The target is a MADF domain-containing protein from Aquarana catesbeiana: MAFEEMVKMVSILRREDYDVKKGPYTRPNMRKDKIMSSVVTVLEQKFGIKRAKEQLRKRWSDLKTREPEQYW

The starting design is a 91-residue minibinder: PSELQREAERAVREAKRELRRARNEREARRIVRRFIRRMRDILRRYRRRGSVSESDKSALLRAFKELADLAKSMGLERLFNMLAFAFALML

Computed backbone of the complex, before any changes:
Amino acid sequence: MAFEEMVKMVSILRREDYDVKKGPYTRPNMRKDKIMSSVVTVLEQKFGIKRAKEQLRKRWSDLKTREPEQYW
Amino acid sequence: PSELQREAERAVREAKRELRRARNEREARRIVRRFIRRMRDILRRYRRRGSVSESDKSALLRAFKELADLAKSMGLERLFNMLAFAFALML
Repeated sequence: MAFEEMVKMVSILRREDYDVKKGPYTRPNMRKDKIMSSVVTVLEQKFGIKRAKEQLRKRWSDLKTREPEQYW
Repeated sequence: PSELQREAERAVREAKRELRRARNEREARRIVRRFIRRMRDILRRYRRRGSVSESDKSALLRAFKELADLAKSMGLERLFNMLAFAFALML
């Protein structure tokens, strides 16, 4: 993934609180899927590159476990 | 260019020189962490003065991208990821 694509993906997932549990009555898998679908759409619209949701989920997981500092 | 843009350009120029000479990944990580702190401090100062323009944000992006692309070209994928993550959190 290009630098700008990664920056945009991270920005969206942070803005949407992707990993934040939204209460005991929510369906988190449905919510996360909707957010990730919007990331796919935005990346395609902005950069012309269609990414599979599974690729983005794996990239997000790798980013979190490699540098988990909130750091900054 | 604005003062913010000049500071960002100096910061990345210096970080790139250091990164090219880094002897190992640990040294490279220290250089990248110092760059991120410096860029965060620059952004904080200019936000407190009242405004950060879209061209200022573009200059910050360019600086982060320049260092990240250099890190990637050196096989330091973790540092590329760290720079992308840090920039996204900074804004």

The site is mostly helical. One target helix presents the hydrophobic side chains of F3, M6, V7 and V10, flanked by the charges of E4 and R14. A second stretch runs from R59 to W72 and mixes charged residues with W60, L63 and Y71. The starting binder meets this surface mainly through its third and fourth helices, while its second helix reaches target E67, Y71 and W72.

Every structure and change in binding here is predicted, and none is measured. Each step mutates the best design so far, the incumbent, and is compared with it.

Step 1 tries A88L in the binder's fourth helix, and predicted affinity is diminished versus the starting design. The alanine rests against target V7 and V10. Leucine also reaches target S11, but binder N81 loses target M6 and binder L89 loses target R14. The extra bulk may prop the helices apart. A88 stays.

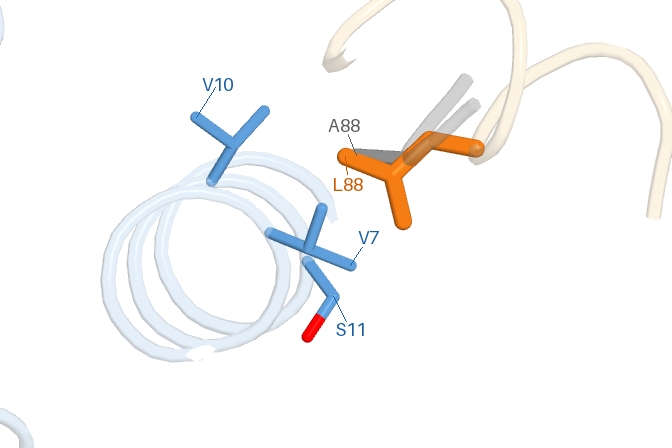
A88L beside target V7, V10 and S11, with the old side chain in gray, the new one in orange and target residues in blue. Here and below, any dashes link polar atoms that lie close in one sampled model; the description keeps to bonds found in a majority of the models.

Step 2 combines L61V with A88I. Computationally, this binder compares very unfavorably with the incumbent. The original residues touch target F3 (from position 61) and V7 and V10 (from 88). The mutant has no reliable binding arrangement, so there are no new contacts to explain the loss.

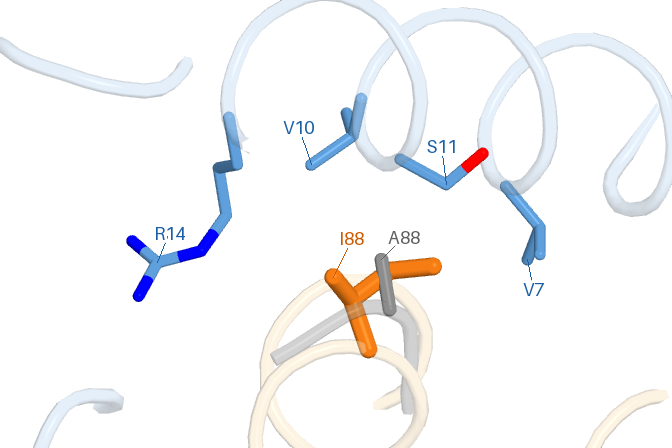
A88I with target V7, V10, S11 and R14.

Under K65A and A84L in step 3, modelled affinity moves downward. Alanine at binder position 65 still touches target F3 but gives up the lysine's salt bridge to target E4. Leucine at 84 extends beyond target F3 and M6 to V7, V10 and L63, while its binder neighbors N81 and A88 lose some packing. Either mutation could be responsible, and neither is kept.

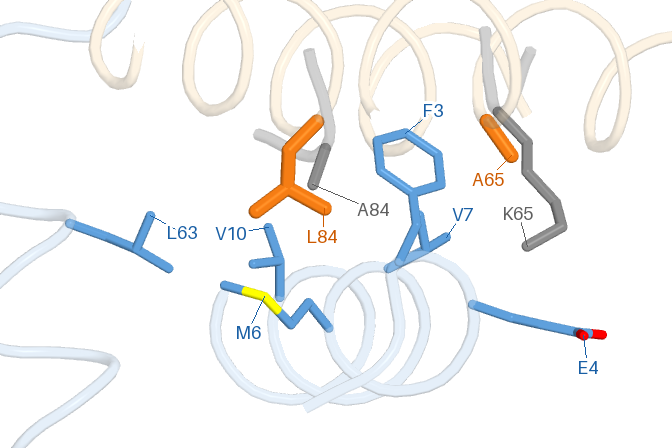
K65A and A84L among target F3, E4, M6, V7, V10 and L63.

If F85L and L89E are applied, as in step 4, binding is predicted to go up. The smaller residue at binder position 85 keeps target V10 and lets go of W60. At 89, leucine merely lies against target R14, whereas glutamate adds a salt bridge. That charge pairing is a plausible source of the gain, though the two mutations are not separated. Both carry forward.

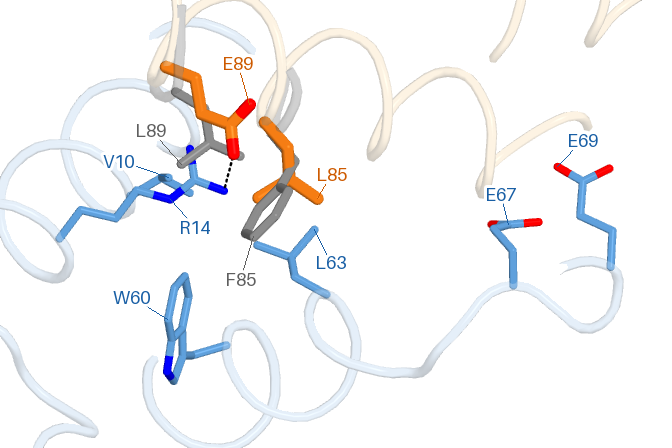
F85L and L89E near target V10, R14, W60 and L63.

Step 5 makes F87M, and computed affinity is improved over the incumbent. Both side chains lie against target V7. Elsewhere, binder L61 gains target V7, binder N81 and L85 gain target E67, and the salt bridge to target R14 drops out. Flexible methionine may let the helices settle more comfortably than a rigid ring does. M87 is kept.

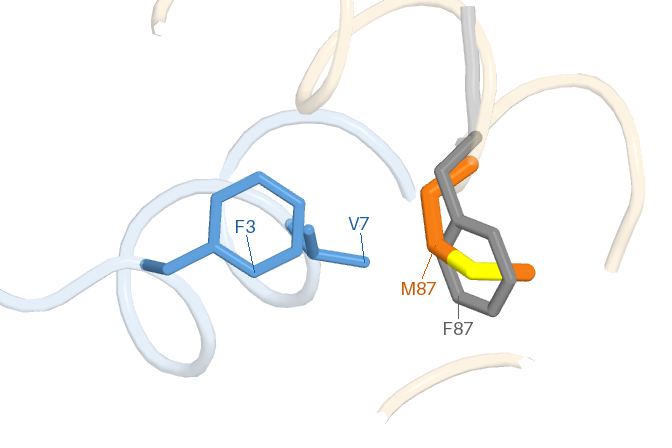
F87M next to target F3 and V7.

In step 6, the binder carrying L61Q is computed to bind less favorably than the incumbent. This third-helix leucine covers target F3 and V7, while glutamine makes no lasting contact. Binder M87 picks up target F3, but that apparently does not make up for putting a polar amide beside a hydrophobic patch.

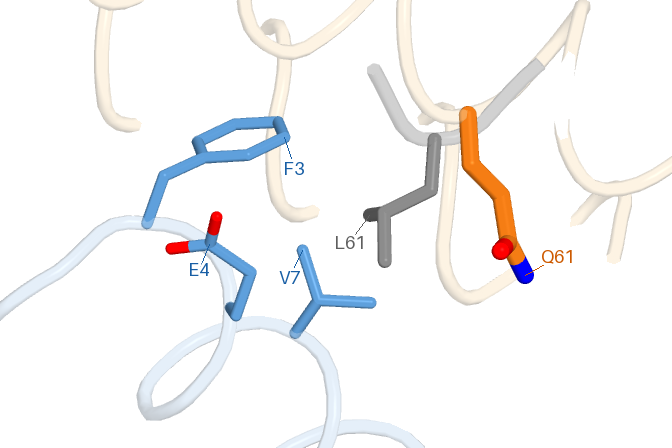
L61Q with target F3, E4 and V7.

Under F80T and A84M in step 7, predicted affinity moves sharply downward. Binder F80 sits against target F3 and M6, whereas threonine only grazes F3. Methionine at 84 adds target V7, V10 and L63, and binder K65 loses its salt bridge to target E4. Lost aromatic packing, crowding at 84, or both could account for the drop.

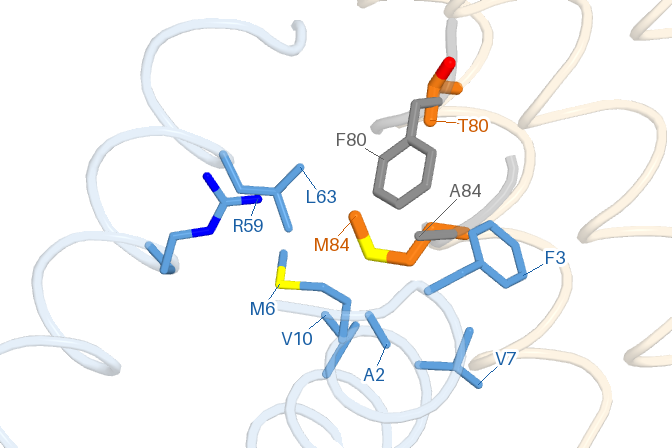
F80T and A84M among target F3, M6, V7, V10 and L63.

If L83G is applied in step 8, binding is expected to go down a long way. The binder's leucine is part of the cluster around target F3, and glycine hardly reaches that ring. Glycine also tends to destabilize helices, so the cost may come from both lost packing and a looser fourth helix.

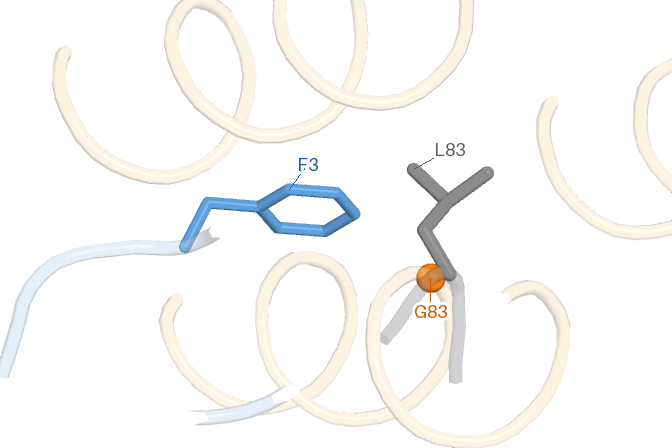
L83G beside target F3.

Step 9 pairs A84S with L85N, and modelled affinity is greatly diminished. Serine keeps target F3 but loses M6. Asparagine hydrogen-bonds to target R14, which the leucine's backbone already does, and gives up packing against target V10, E67 and W72. Polar side chains seem a poor trade on this largely hydrophobic face. The step 5 design remains the incumbent.

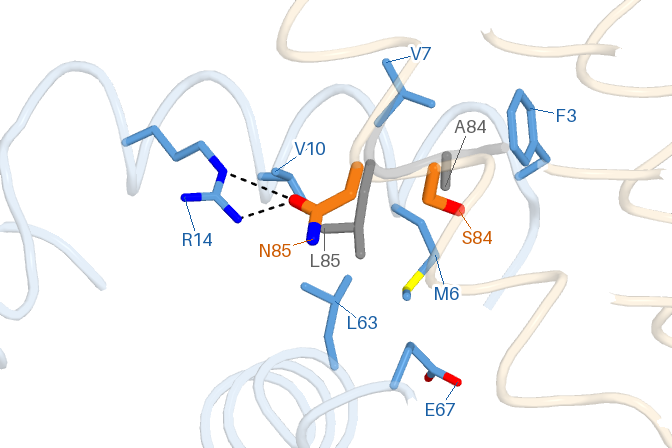
A84S and L85N near target F3, M6, V10, R14 and E67.

Step 10 brings F64G and A88Y. Computationally, the mutant binds far less favorably than the incumbent. One mutation removes a binder ring from target F3, and the other puts a large ring where alanine meets target V10. No dependable complex emerges, so contacts cannot tell us which matters more.

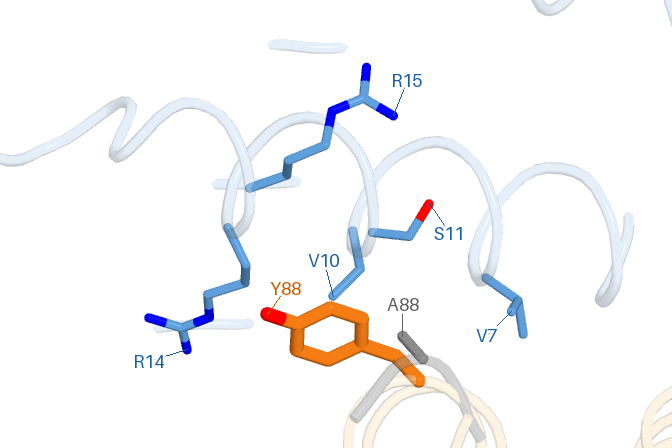
A88Y with target V7, V10, S11, R14 and R15.

Under E25R and A88G in step 11, predicted affinity moves upward. In the binder's second helix, E25 has no stable target contact, but arginine lies against target W72. Glycine at 88 only brushes target V7, V10 and S11. The binder shifts, bringing its R29 onto target W72, its L85 onto target W60 and its E89 onto target R14. The new arginine contact, the extra room at 88, or both may be responsible. The pair joins the incumbent.

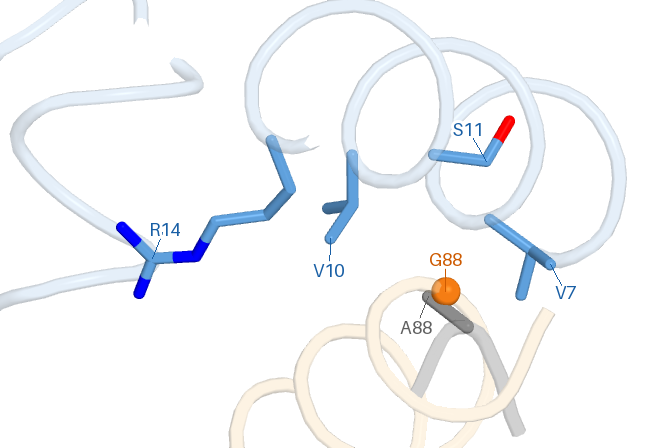
A88G with target V7, V10, S11 and R14.

If L85W is applied in step 12, computed binding goes down. Leucine touches target V10 and W60, and tryptophan keeps both while adding target R14, L63 and K64. The contacts alone do not explain the loss. The large ring may fit awkwardly, a reminder that touching more of the target need not help.

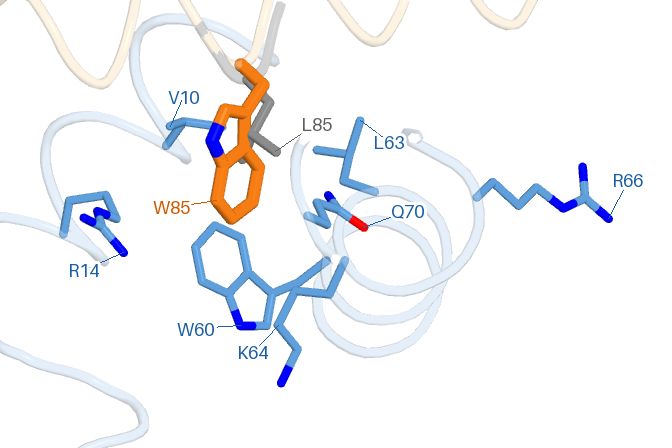
L85W among target V10, R14, W60, L63 and K64.

Step 13 tries A84M with L85G, and predicted affinity is much diminished. This enlarges the binder residue facing target F3 and M6 while stripping away the side chain that meets target V10 and W60. The mutant cannot be placed on the target with confidence, leaving the cause unresolved.

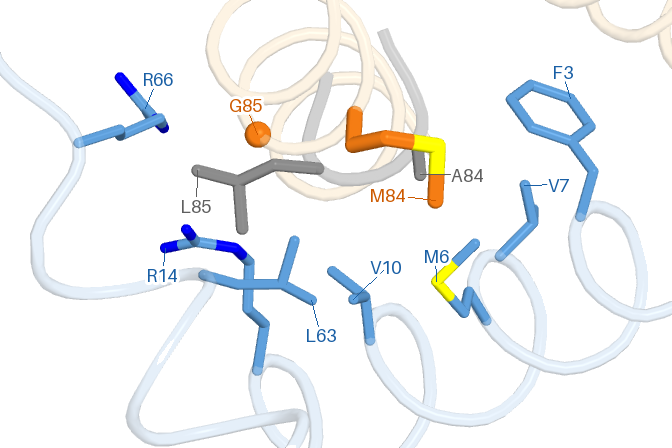
A84M and L85G near target F3, M6, V7, V10 and L63.

In step 14, the binder carrying N81F is computed to bind more favorably than the incumbent. Asparagine hydrogen-bonds to target R59 and touches L63. Phenylalanine gives up that bond and nestles against target M6, R59, D62 and L63. Charged side chains have nonpolar carbons too, and together with the methionine and leucine they probably make a good seat for a ring. Binder R78 also gains target Y71, and binder M82 gains target W72. F81 carries forward.

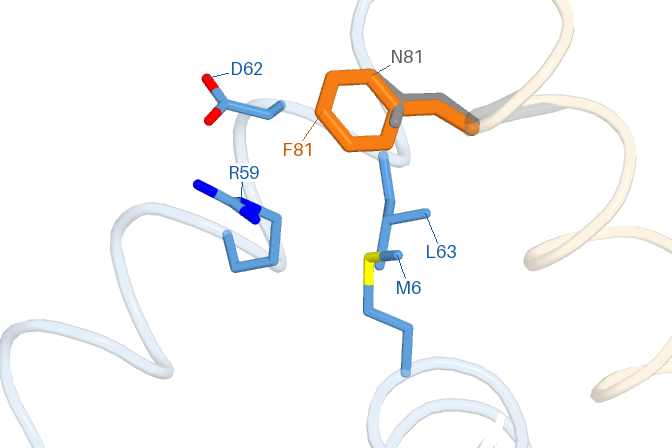
N81F with target M6, R59, D62 and L63.

Under E89Y in step 15, modelled affinity falls steeply. Tyrosine touches target V10, R14 and W72 and makes a backbone hydrogen bond to R14, but it cannot form the salt bridge that glutamate makes with that arginine in the incumbent. The binder also shifts, and its R26 and R29 lose their salt bridges to target E69. The negative charge at 89 may help hold the whole binder in position.

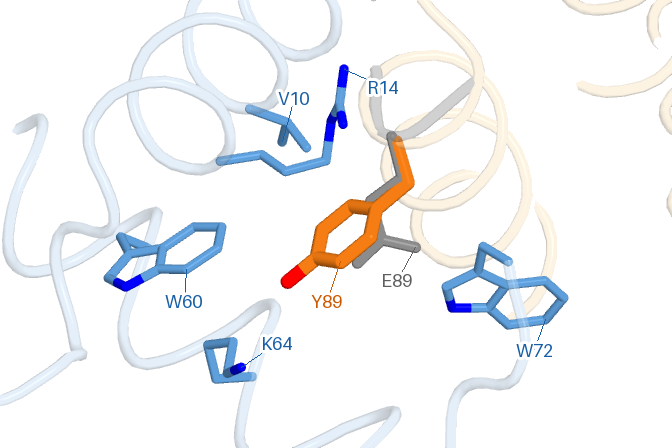
E89Y near target V10, R14, W60 and W72.

If F81M and A84V are applied in step 16, binding is predicted to go down. Of the ring's partners, methionine keeps only target L63. Valine adds target V7 and L63, but binder R25 loses target Y71 and binder R26 loses target E69. This fits a preference for the ring at 81, although the larger residue at 84 may share the blame.

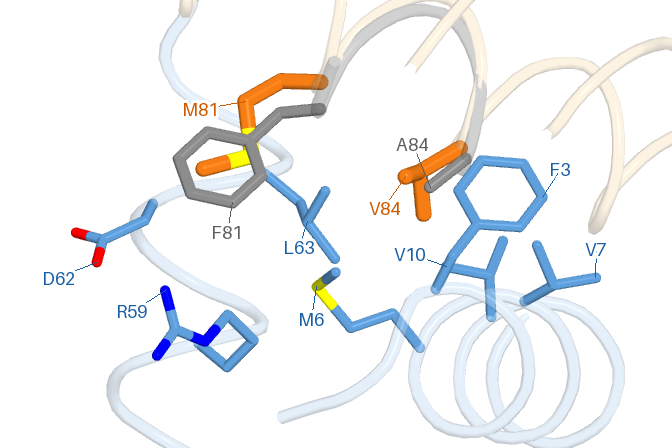
F81M and A84V among target F3, M6, V7, R59, D62 and L63.

Step 17 combines F64W and L85R, and computed affinity is greatly diminished. Tryptophan at binder position 64 still meets target F3. Arginine hydrogen-bonds to the backbone of target L63 and K64 but abandons V10 and W60, and the second helix again loses contacts with target Y71 and E69. Placing a charge at a hydrophobic position is a likely cost, though the tryptophan's effect is not isolated.

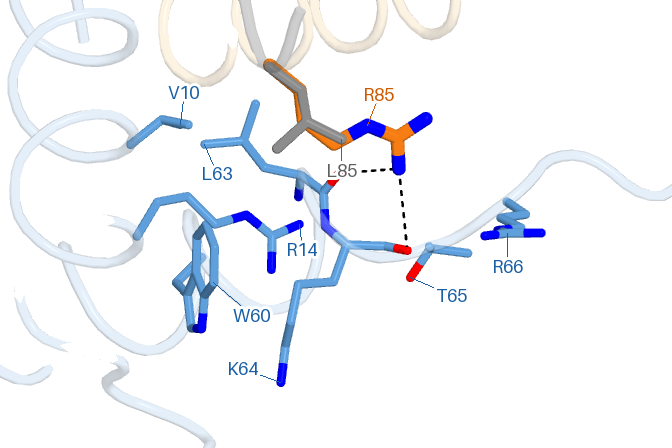
L85R with target V10, W60, L63 and K64.

In step 18, the binder carrying K65L is modelled as binding far less favorably than the incumbent. Lysine lies against target F3 and E4, while leucine keeps only F3. Binder R25 also loses its hydrogen bond to target Y71, and binder R78 loses its packing against target T65. Lysine probably suits this edge because it offers a carbon chain to the ring and a positive tip near the acid.

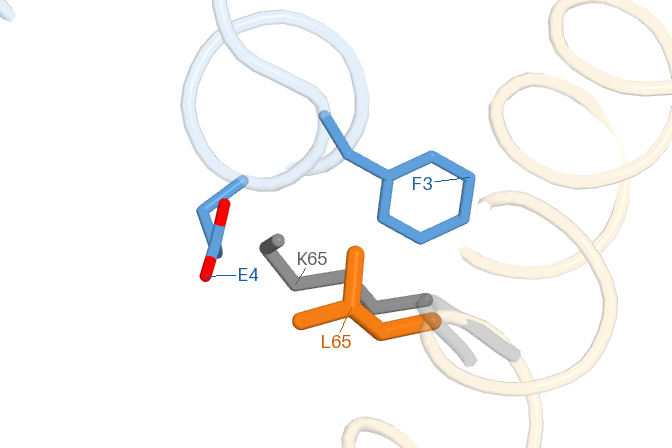
K65L beside target F3 and E4.

Under R29A and E89L in step 19, predicted affinity moves far downward. Alanine loses both the arginine's salt bridge to target E69 and its contact with target W72. Leucine touches target V10 and R14 without pairing charges. The binder shifts, and its R25 and R26 lose target Y71 and E69 respectively. Removing charge pairs from two parts of the interface plausibly loosens it, and neither mutation is kept.

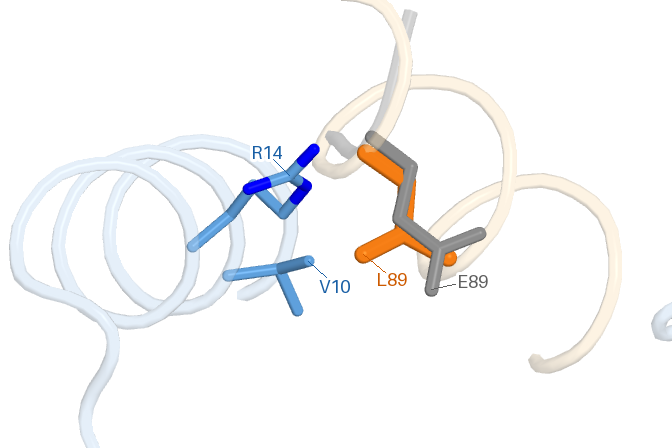
E89L beside target V10 and R14.

The best design overall is the one from step 14, carrying E25R, N81F, F85L, F87M, A88G and L89E. It is predicted to bind far better than the starting design, with a confidently modelled interface.

Its sequence is: PSELQREAERAVREAKRELRRARNRREARRIVRRFIRRMRDILRRYRRRGSVSESDKSALLRAFKELADLAKSMGLERLFFMLALAMGEML

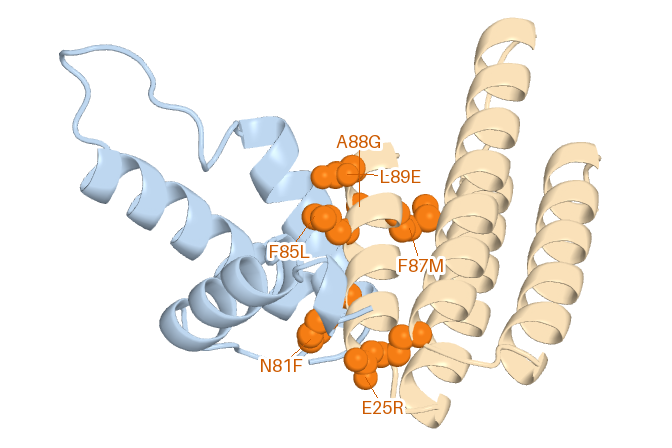
The final complex, with the target in pale blue, the binder in pale orange and side chains that differ from the start as orange spheres.

The predictions favor a binder that covers the target's hydrophobic patch with side chains of well-matched size. Binder L61, F64, A68, F80, L83 and A84 surround target F3, and flexible M87 meets target V7. An aromatic ring at binder position 81 suits the surface formed by target M6, R59, D62 and L63, while leucine at 85 suits target V10 and W60. Small residues appear best at 84 and 88, alanine and glycine respectively, although most of that evidence comes from paired mutations.

Around this core, the predictions favor complementary charges: binder K65 near target E4, binder E89 against target R14, and binder arginines at 25, 26, 29 and 78 along target E67, E69, Y71 and W72. They argue against trimming the hydrophobic residues around target F3 or making them polar, adding bulk at binder positions 84, 85 or 88, and trading the charges at 65 or 89 for hydrophobic side chains, even when the replacement touches more of the target.